The target was a putative Fis-like DNA-binding protein, possibly one domain of it: MLNINNKMNPQRTMTSEEVQAAPQKPLYESVLTSVNNFLNNPENADTTDLYEIVLSEVERPLLDRVMQFVHGNQTKAAKMMGINRGTLRKKLKKYSLS

The starting antibody Fv, numbered sequentially along its heavy (H:) and light (L:) chains, was: VH: QVQLVESGGNVVQPGRSLRLSCTASGFTLSDYNMHWVRQAPDKGLEWVAIIKDVDDRKFYADSVKGRFTISRDNSKDTLYLQMNSLRAEDTAVYYCAKDQGTKGYTRDMDVWGQGTTVTVSS VL: DIQMTQSPSTLSASVGDRVTITCRASQSVLGLLAWYQQKPGKAPKLLIYKAFKLQSGVPSRFSGSGSGTEFTLTISGLQPDDFATYYCQQVFSRLTFGQGTKVEIK

Modelled complex:
Amino acid sequence: MLNINNKMNPQRTMTSEEVQAAPQKPLYESVLTSVNNFLNNPENADTTDLYEIVLSEVERPLLDRVMQFVHGNQTKAAKMMGINRGTLRKKLKKYSLS
Amino acid sequence: QVQLVESGGNVVQPGRSLRLSCTASGFTLSDYNMHWVRQAPDKGLEWVAIIKDVDDRKFYADSVKGRFTISRDNSKDTLYLQMNSLRAEDTAVYYCAKDQGTKGYTRDMDVWGQGTTVTVSS
Amino acid sequence: DIQMTQSPSTLSASVGDRVTITCRASQSVLGLLAWYQQKPGKAPKLLIYKAFKLQSGVPSRFSGSGSGTEFTLTISGLQPDDFATYYCQQVFSRLTFGQGTKVEIK
């Protein structure tokens, strides 16, 4: 439990781990779960763009967060992501992040 | 001009049946997924049903499943909603809507009719 | 069914303001989210699809963002034509709408 050391509390003096973040789910499990849920819906059996749907869900937050981290510096972002600057610019335009 | 025009809305008693029609112009109805969406007075939008372009498979909201049937007659470019065992909570403006994507999953509704009003009351 | 929760329910704003409307999904929808505008007595109009893509004919002051379970619609430089009710919709499974956000003149 707790110790109890410097805090807060009626319900609360709960130990330092009592404020719990949700456990971090592995990225591959999140993708697998989402894709399984999508494919298990018979309404989606005729999809023609599943690759792009899933890729966009990963690429967009990656690009957004890296661009924030490098304060908009596309050269640094491209180096960090291991892609050339032209590819980066195309992807940023695709997601309206430029 | 791409247009959708709904008709057949009426005032009916609970337990009765009603058939709505939606006539399409400016596009080939069979090329698109088609939807019915309803809006109760002073409430939000509720999706009701879809008919798929690929194989005419039909899917329904749980609130209407077993009572409503979506269908279409491609020779008349007309979408239908057969509503049986009507209840007071089915009172709404009913819109038909065209799906944006002709092939695949997309069910964003880019063209809507102006709606037809169904009132179910004693 | 996937629950879609919008906030705020009502928003008062002035012409020229930047407004942001939030939509939360009860599970991931793979970015399969649309935004609609509706004026009284009129059918809804599609604004944004796939979370961030602007529909043809929609002014560039509208933008969408978000992923996973959290999505936003932003109107930069609010115009008189923009006072309306806005709905999000997930199109992942069974096509549920948010409850709507009414944007009113301050």

Every structure and outcome here came from computational prediction, not from an experiment.

The first variant combined Y to L at position H:105, L to M at L:30, L to F at L:32 and F to L at L:92. It was expected to reduce affinity sharply relative to the start, which remained the baseline. H:105 stopped packing against the target's F38 (target residues carry no prefix), L:30 left I53, and L:92 lost N37 and a backbone hydrogen bond to N44. The smaller leucines probably covered this partly hydrophobic surface less well than the aromatic rings had.

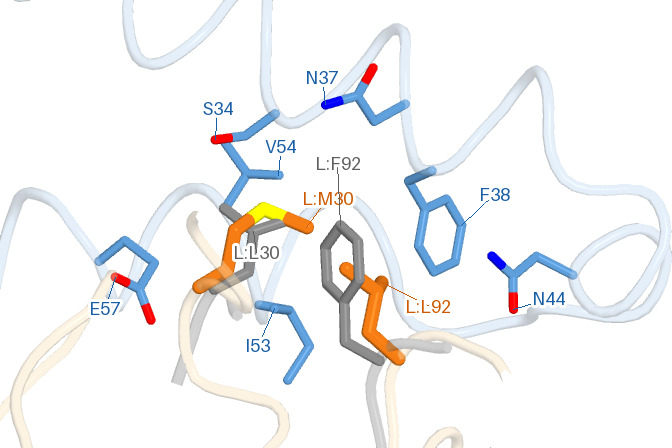
L to M at L:30 and F to L at L:92 near F38 and I53, with old side chains gray, new ones orange and target residues blue. In every panel, a dashed line is a polar contact in that particular model; only those that persist from model to model count as bonds in the text.

Next came K to D at position H:52, Y to S at H:105, S to G at L:28 and S to V at L:93. The predicted effect was strongly negative. In CDR-H2, H:K52 had formed a salt bridge with D46 and a hydrogen bond to the E43 backbone. Aspartate made neither, plausibly being repelled by those acidic residues. H:S105 hydrogen-bonded to D49 but did not reach F38.

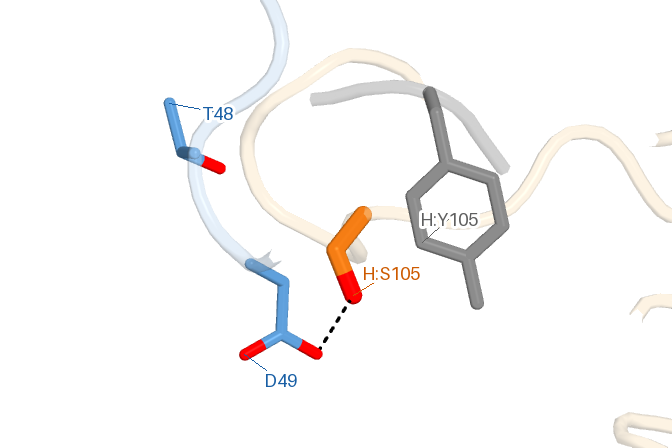
Y to S at H:105 near T48 and D49, with the old binder laid onto the new pose.

Replacing K with H at position H:52, T with H at H:106 and F with D at L:52 was also expected to reduce affinity greatly. H:H52, probably mostly uncharged, offered D46 a hydrogen bond in place of the salt bridge. In CDR-L2, L:D52 paired with R60 but gave up the ring's packing against R60 and Y95, apparently a poor exchange.

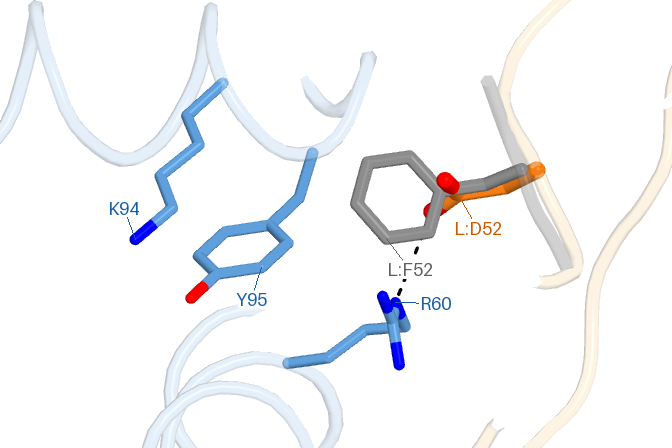
F to D at L:52 beside R60, K94 and Y95.

For R to M at position H:57, F to K at H:59 and F to T at L:92, the predicted effect was large and negative. The complex could not be modelled reliably, so the new contacts were unknown. The replacements removed an arginine that had hydrogen-bonded to the P42 backbone and two rings, one lying against P42 and E43, the other against N37 and F38.

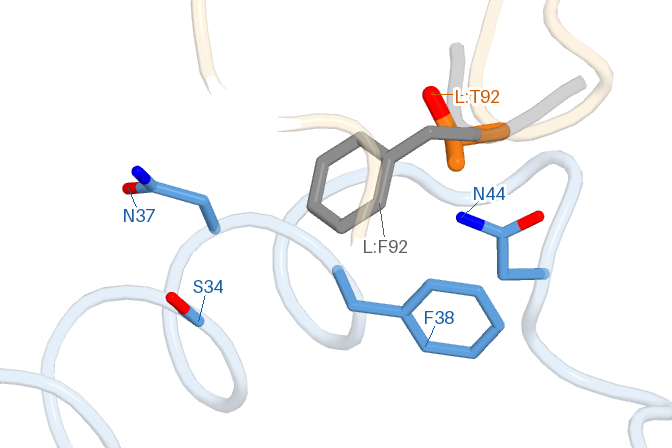
F to T at L:92 near N37, F38 and N44.

A variant with T to K at position H:106, F to Y at L:52 and L to R at L:95 was expected to enhance affinity, and all three replacements entered the baseline. In CDR-L3, L:R95 formed a salt bridge with E43, which leucine could not do, while H:R107 left E43 and gained contacts with F38 and T47. L:Y52 preserved the aromatic packing on R60 and Y95, and H:K106 had no stable contact. The new charge pair was a plausible contributor, though it was not tested alone.

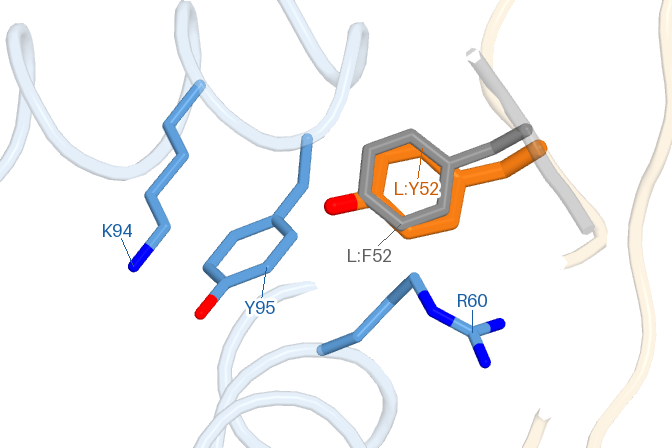
F to Y at L:52 beside R60, K94 and Y95.

On this baseline, F to M at position H:59, L to R at L:30, Y to E at L:52 and F to L at L:92 had a strongly negative predicted effect. No trustworthy arrangement of the complex emerged. Three packing rings were gone, and a charge replaced the CDR-L1 leucine that had rested on F38 and I53, so lost hydrophobic contact was a likely cause.

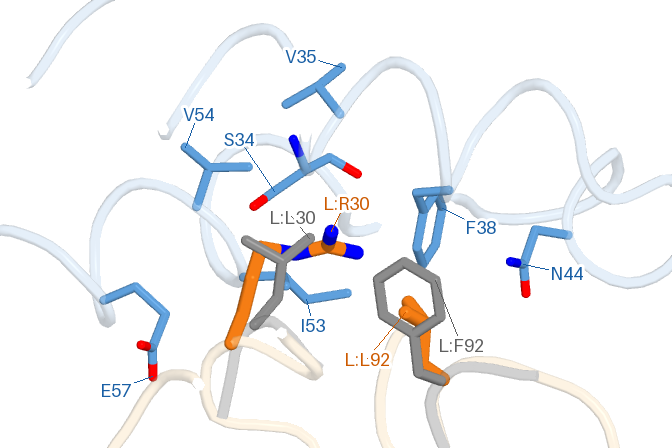
L to R at L:30 and F to L at L:92 near F38 and I53, with the variant laid onto the earlier pose.

G to K at position H:104, Y to H at H:105 and S to G at L:93 were together expected to leave affinity about unchanged, and were not adopted. Both CDR-H3 positions made only marginal contact in this baseline. Glycine at L:93 gave up the serine's hydrogen bond to N41, which suggested that this bond was dispensable.

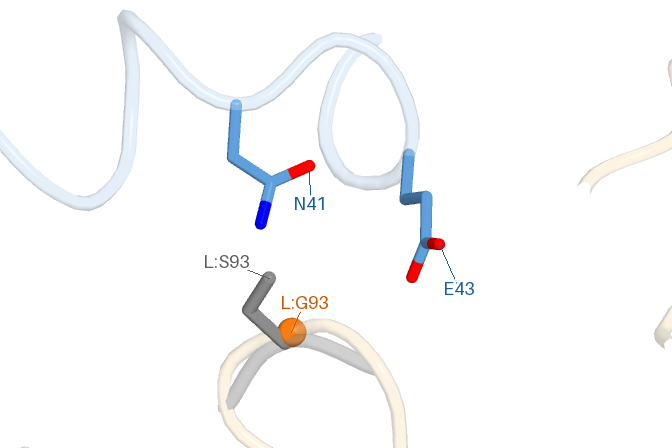
S to G at L:93 near N41 and E43.

The predicted effect was likewise neutral when D to G at position H:56 accompanied G to K at H:104 and Y to H at H:105. H:56 had no lasting contact with either side chain, H:K104 found no partner, and H:H105 only grazed D49, as tyrosine had.

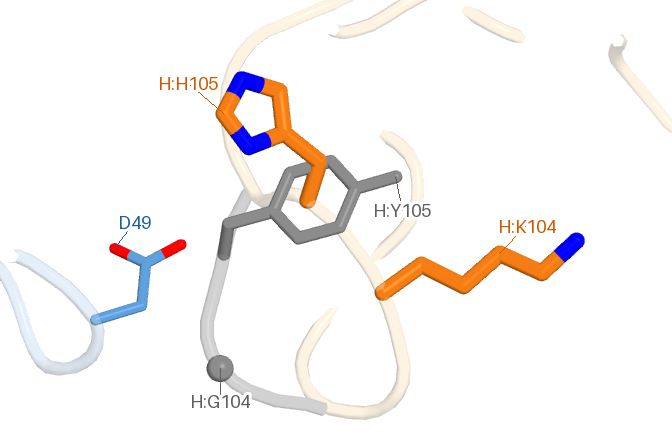
G to K at H:104 and Y to H at H:105 near D49, with the old binder laid onto the new pose.

Another variant joined G to K at position H:104 and Y to H at H:105 with K to I at L:53 and V to Y at L:91. Little change in affinity was expected. Neither new light-chain residue engaged the target. H:T102 gained contacts with D46 and T48 while H:R107 lost F38, N44 and T47, changes that may have offset each other.

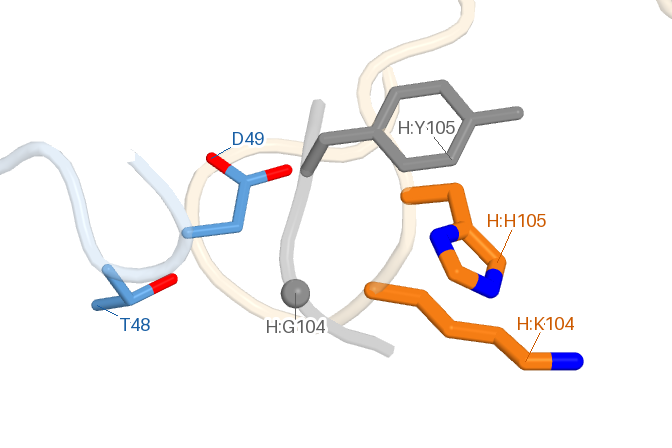
Y to H at H:105 and G to K at H:104 near T48 and D49.

Y to W at position H:105, G to T at L:31 and L to N at L:32 were expected to reduce affinity severely. The modelled complex was too uncertain to read contacts from. L:G31 had hydrogen-bonded to E57 through its backbone, where a branched side chain might not fit, and polar asparagine seemed ill suited to the leucine's place against F38 and I53.

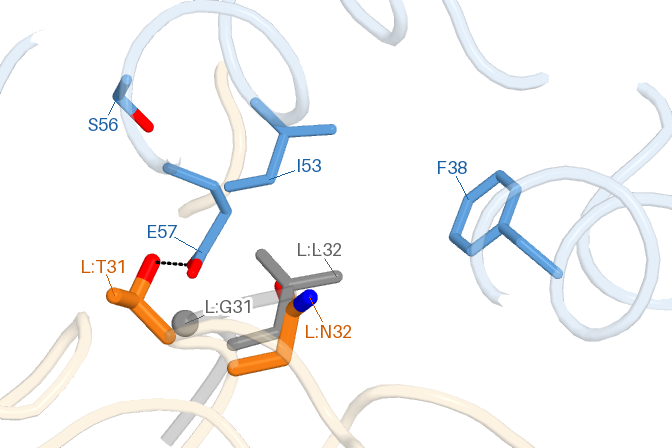
G to T at L:31 and L to N at L:32 near F38, I53 and E57.

With V to I at position H:54, G to R at H:104 and L to V at L:32, the predicted effect was negative. H:I54 still packed on D46, and H:R104 remained peripheral. The shorter L:V32 kept I53 but missed F38, as did the neighboring L:L30, so hydrophobic character without enough reach was apparently insufficient.

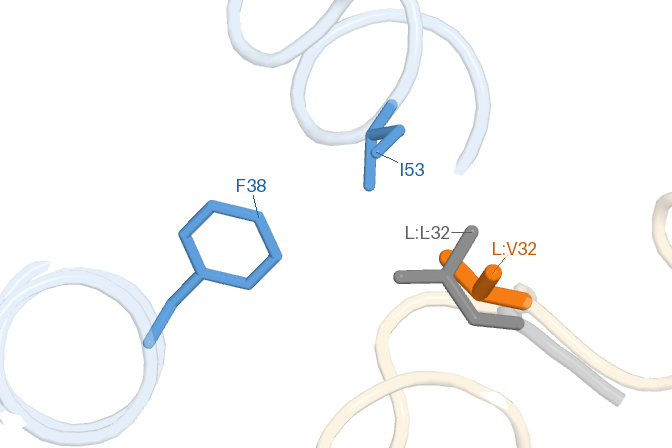
L to V at L:32 beside F38 and I53.

The combination of D to N at position H:56, G to K at H:104 and D to N at H:108 had a neutral predicted effect, and the baseline stood. H:K104 packed against D49 without forming a salt bridge. The two neutralized aspartates had no stable target contact, so making the binder more positive seemed to achieve little without specific pairing.

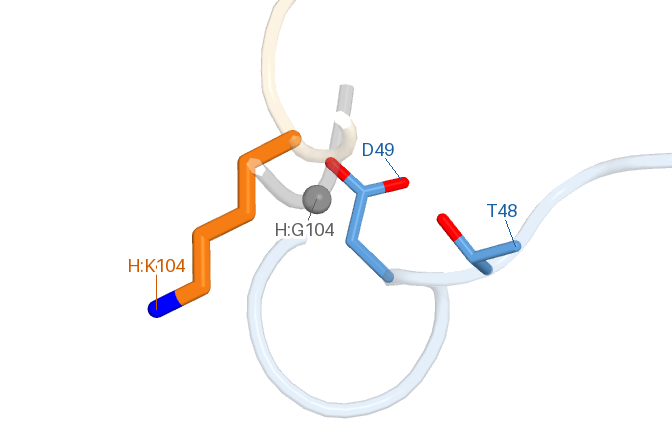
G to K at H:104 near T48 and D49.

Y to H at position H:105, D to P at H:108, S to G at L:93 and R to T at L:94 were expected to enhance affinity, and this variant became the baseline. L:93 and L:94 lost their hydrogen bonds to N41 and E43, but H:K52 added a salt bridge to E43, H:H105 packed on D49, and the H:K103 backbone bonded to T48. H:R107 released F38 and N44, which H:K106 now contacted along with I53 and E43.

The histidine and glycine had already appeared in a neutral variant, which pointed toward H:P108 or L:T94. Proline made no stable contact but might have stiffened CDR-H3 in a useful shape.

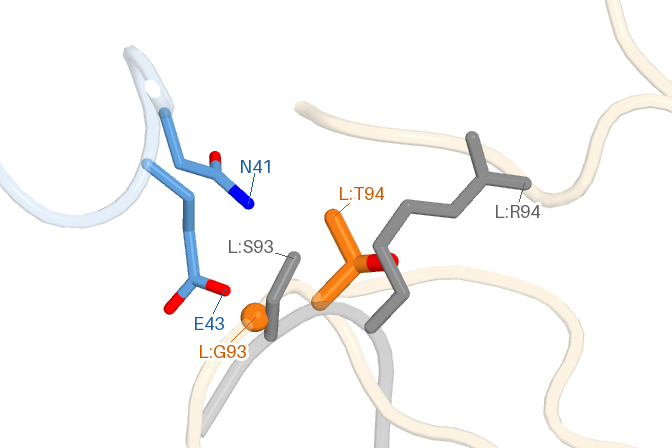
S to G at L:93 and R to T at L:94 near N41 and E43.

From there, V to H at position H:54, H to Y at H:105 and K to Q at H:106 were expected to reduce affinity. H:54 lost its packing on D46, whereas the restored tyrosine still lay against D49. Uncharged H:Q106 kept F38 and N44 but lost I53 and the salt bridge to E43. H:K52 lost its E43 bridge too, so weaker charge pairing there was a plausible cause.

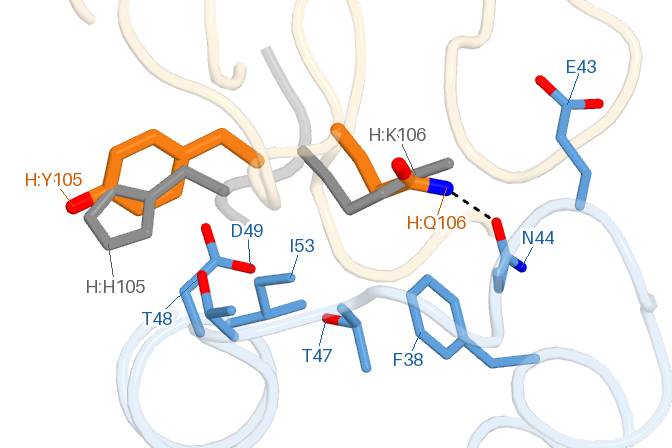
K to Q at H:106 and H to Y at H:105 near F38, E43, N44 and D49.

The predicted effect of R to H at position H:57, S to T at L:28, L to K at L:30 and F to W at L:92 was strongly negative. Histidine lost the arginine's bonds to D46 and the P42 backbone. The bulkier L:W92 reached L50 and I53 but left N37 and N44, and L:K30 formed a salt bridge with E57. These new contacts evidently did not make up for the losses.

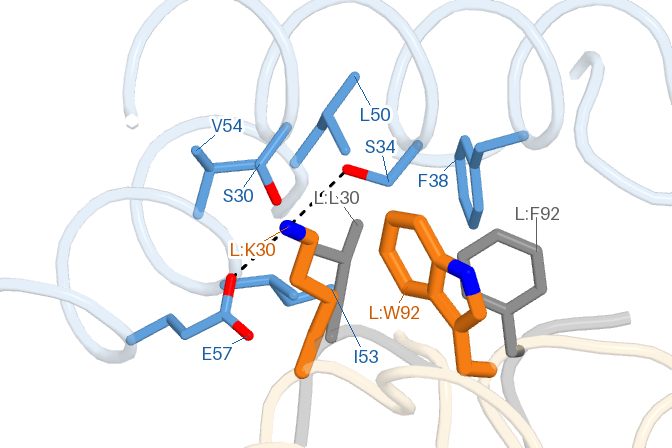
F to W at L:92 and L to K at L:30 near S34, F38, I53 and E57.

A variant carrying I to N at position H:50, F to Y at H:59, L to Y at L:30 and F to N at L:92 was expected to reduce affinity substantially. H:50 no longer packed on E43, H:59 left P42, and L:Y30 reached F38 but lost I53. L:N92 hydrogen-bonded to N44 without covering N37 or F38. Added polar groups appeared to be poor substitutes for close nonpolar packing.

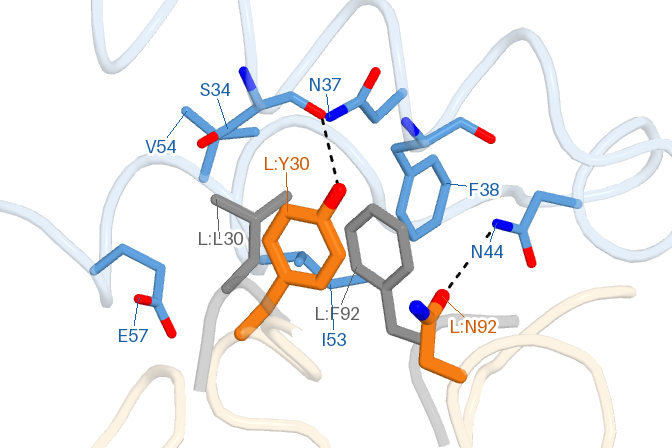
L to Y at L:30 and F to N at L:92 near N37, F38, N44 and I53.

G to S at position H:104, S to K at L:28 and L to M at L:32 gave a negative predicted effect. L:M32 added contact with F38, and L:28 moved its hydrogen bond from S34 to S30. H:103 and H:104 lost their backbone bonds to T48, although H:T102 gained one, and H:K106 left F38. Glycine may have mattered more in this baseline, where its backbone bonded directly to the target.

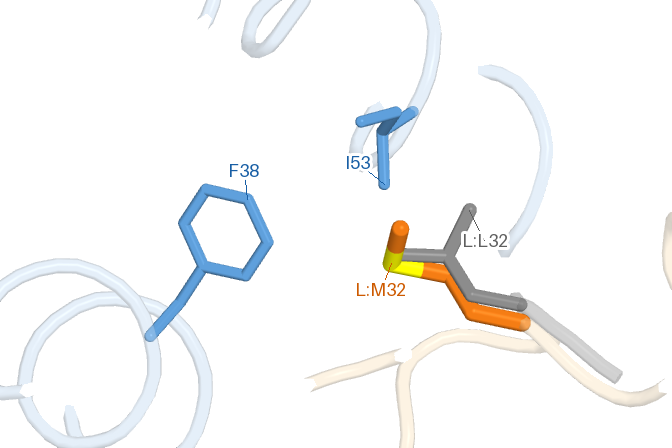
L to M at L:32 beside F38 and I53.

L to V at position L:30, L to G at L:32 and R to K at L:95 were expected to reduce affinity markedly. L:K95 preserved the salt bridge to E43, but L:V30 traded E57 for V54, and L:G32 had no side chain to cover I53. CDR-H3 also lost its hold on T48 and F38, suggesting that shrinking the two leucines had unsettled the wider interface.

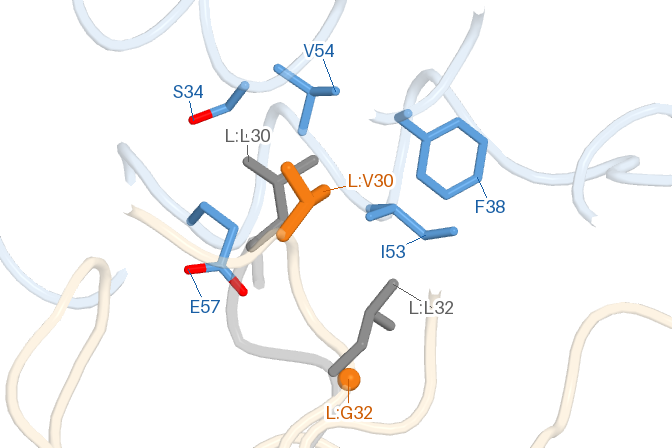
L to V at L:30 and L to G at L:32 near F38, I53 and E57.

The last baseline was the best design overall, with a confidently modelled interface and much higher predicted affinity than the start. It carried H:H105, H:K106, H:P108, L:Y52, L:G93, L:T94 and L:R95: VH: QVQLVESGGNVVQPGRSLRLSCTASGFTLSDYNMHWVRQAPDKGLEWVAIIKDVDDRKFYADSVKGRFTISRDNSKDTLYLQMNSLRAEDTAVYYCAKDQGTKGHKRPMDVWGQGTTVTVSS VL: DIQMTQSPSTLSASVGDRVTITCRASQSVLGLLAWYQQKPGKAPKLLIYKAYKLQSGVPSRFSGSGSGTEFTLTISGLQPDDFATYYCQQVFGTRTFGQGTKVEIK

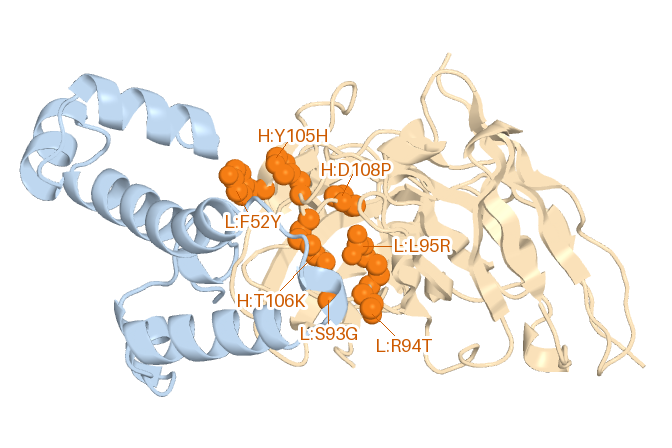
The final complex, with the target pale blue, the binder pale orange and side chains differing from the start as orange spheres.

For this target, the predictions favored positive side chains placed to pair with E43 and D46: H:K52, H:R57, H:K106 and L:R95. Around F38 and I53 they favored leucines at L:30 and L:32 and phenylalanine at L:92, since every variant altering one of these fared worse. Aromatic rings suited L:52, against R60 and Y95, and H:59, against P42 and E43. The best design also kept glycine at H:104, whose backbone bonded to T48, and proline at H:108, possibly for loop shape.

The predictions disfavored shrinking, enlarging or adding polarity to the hydrophobic trio, trading packing rings for charges, and removing the positive charges facing E43 and D46. Extra positive charge without a partner brought no evident gain. Because replacements were always tested in groups, these preferences remained inferences about individual positions.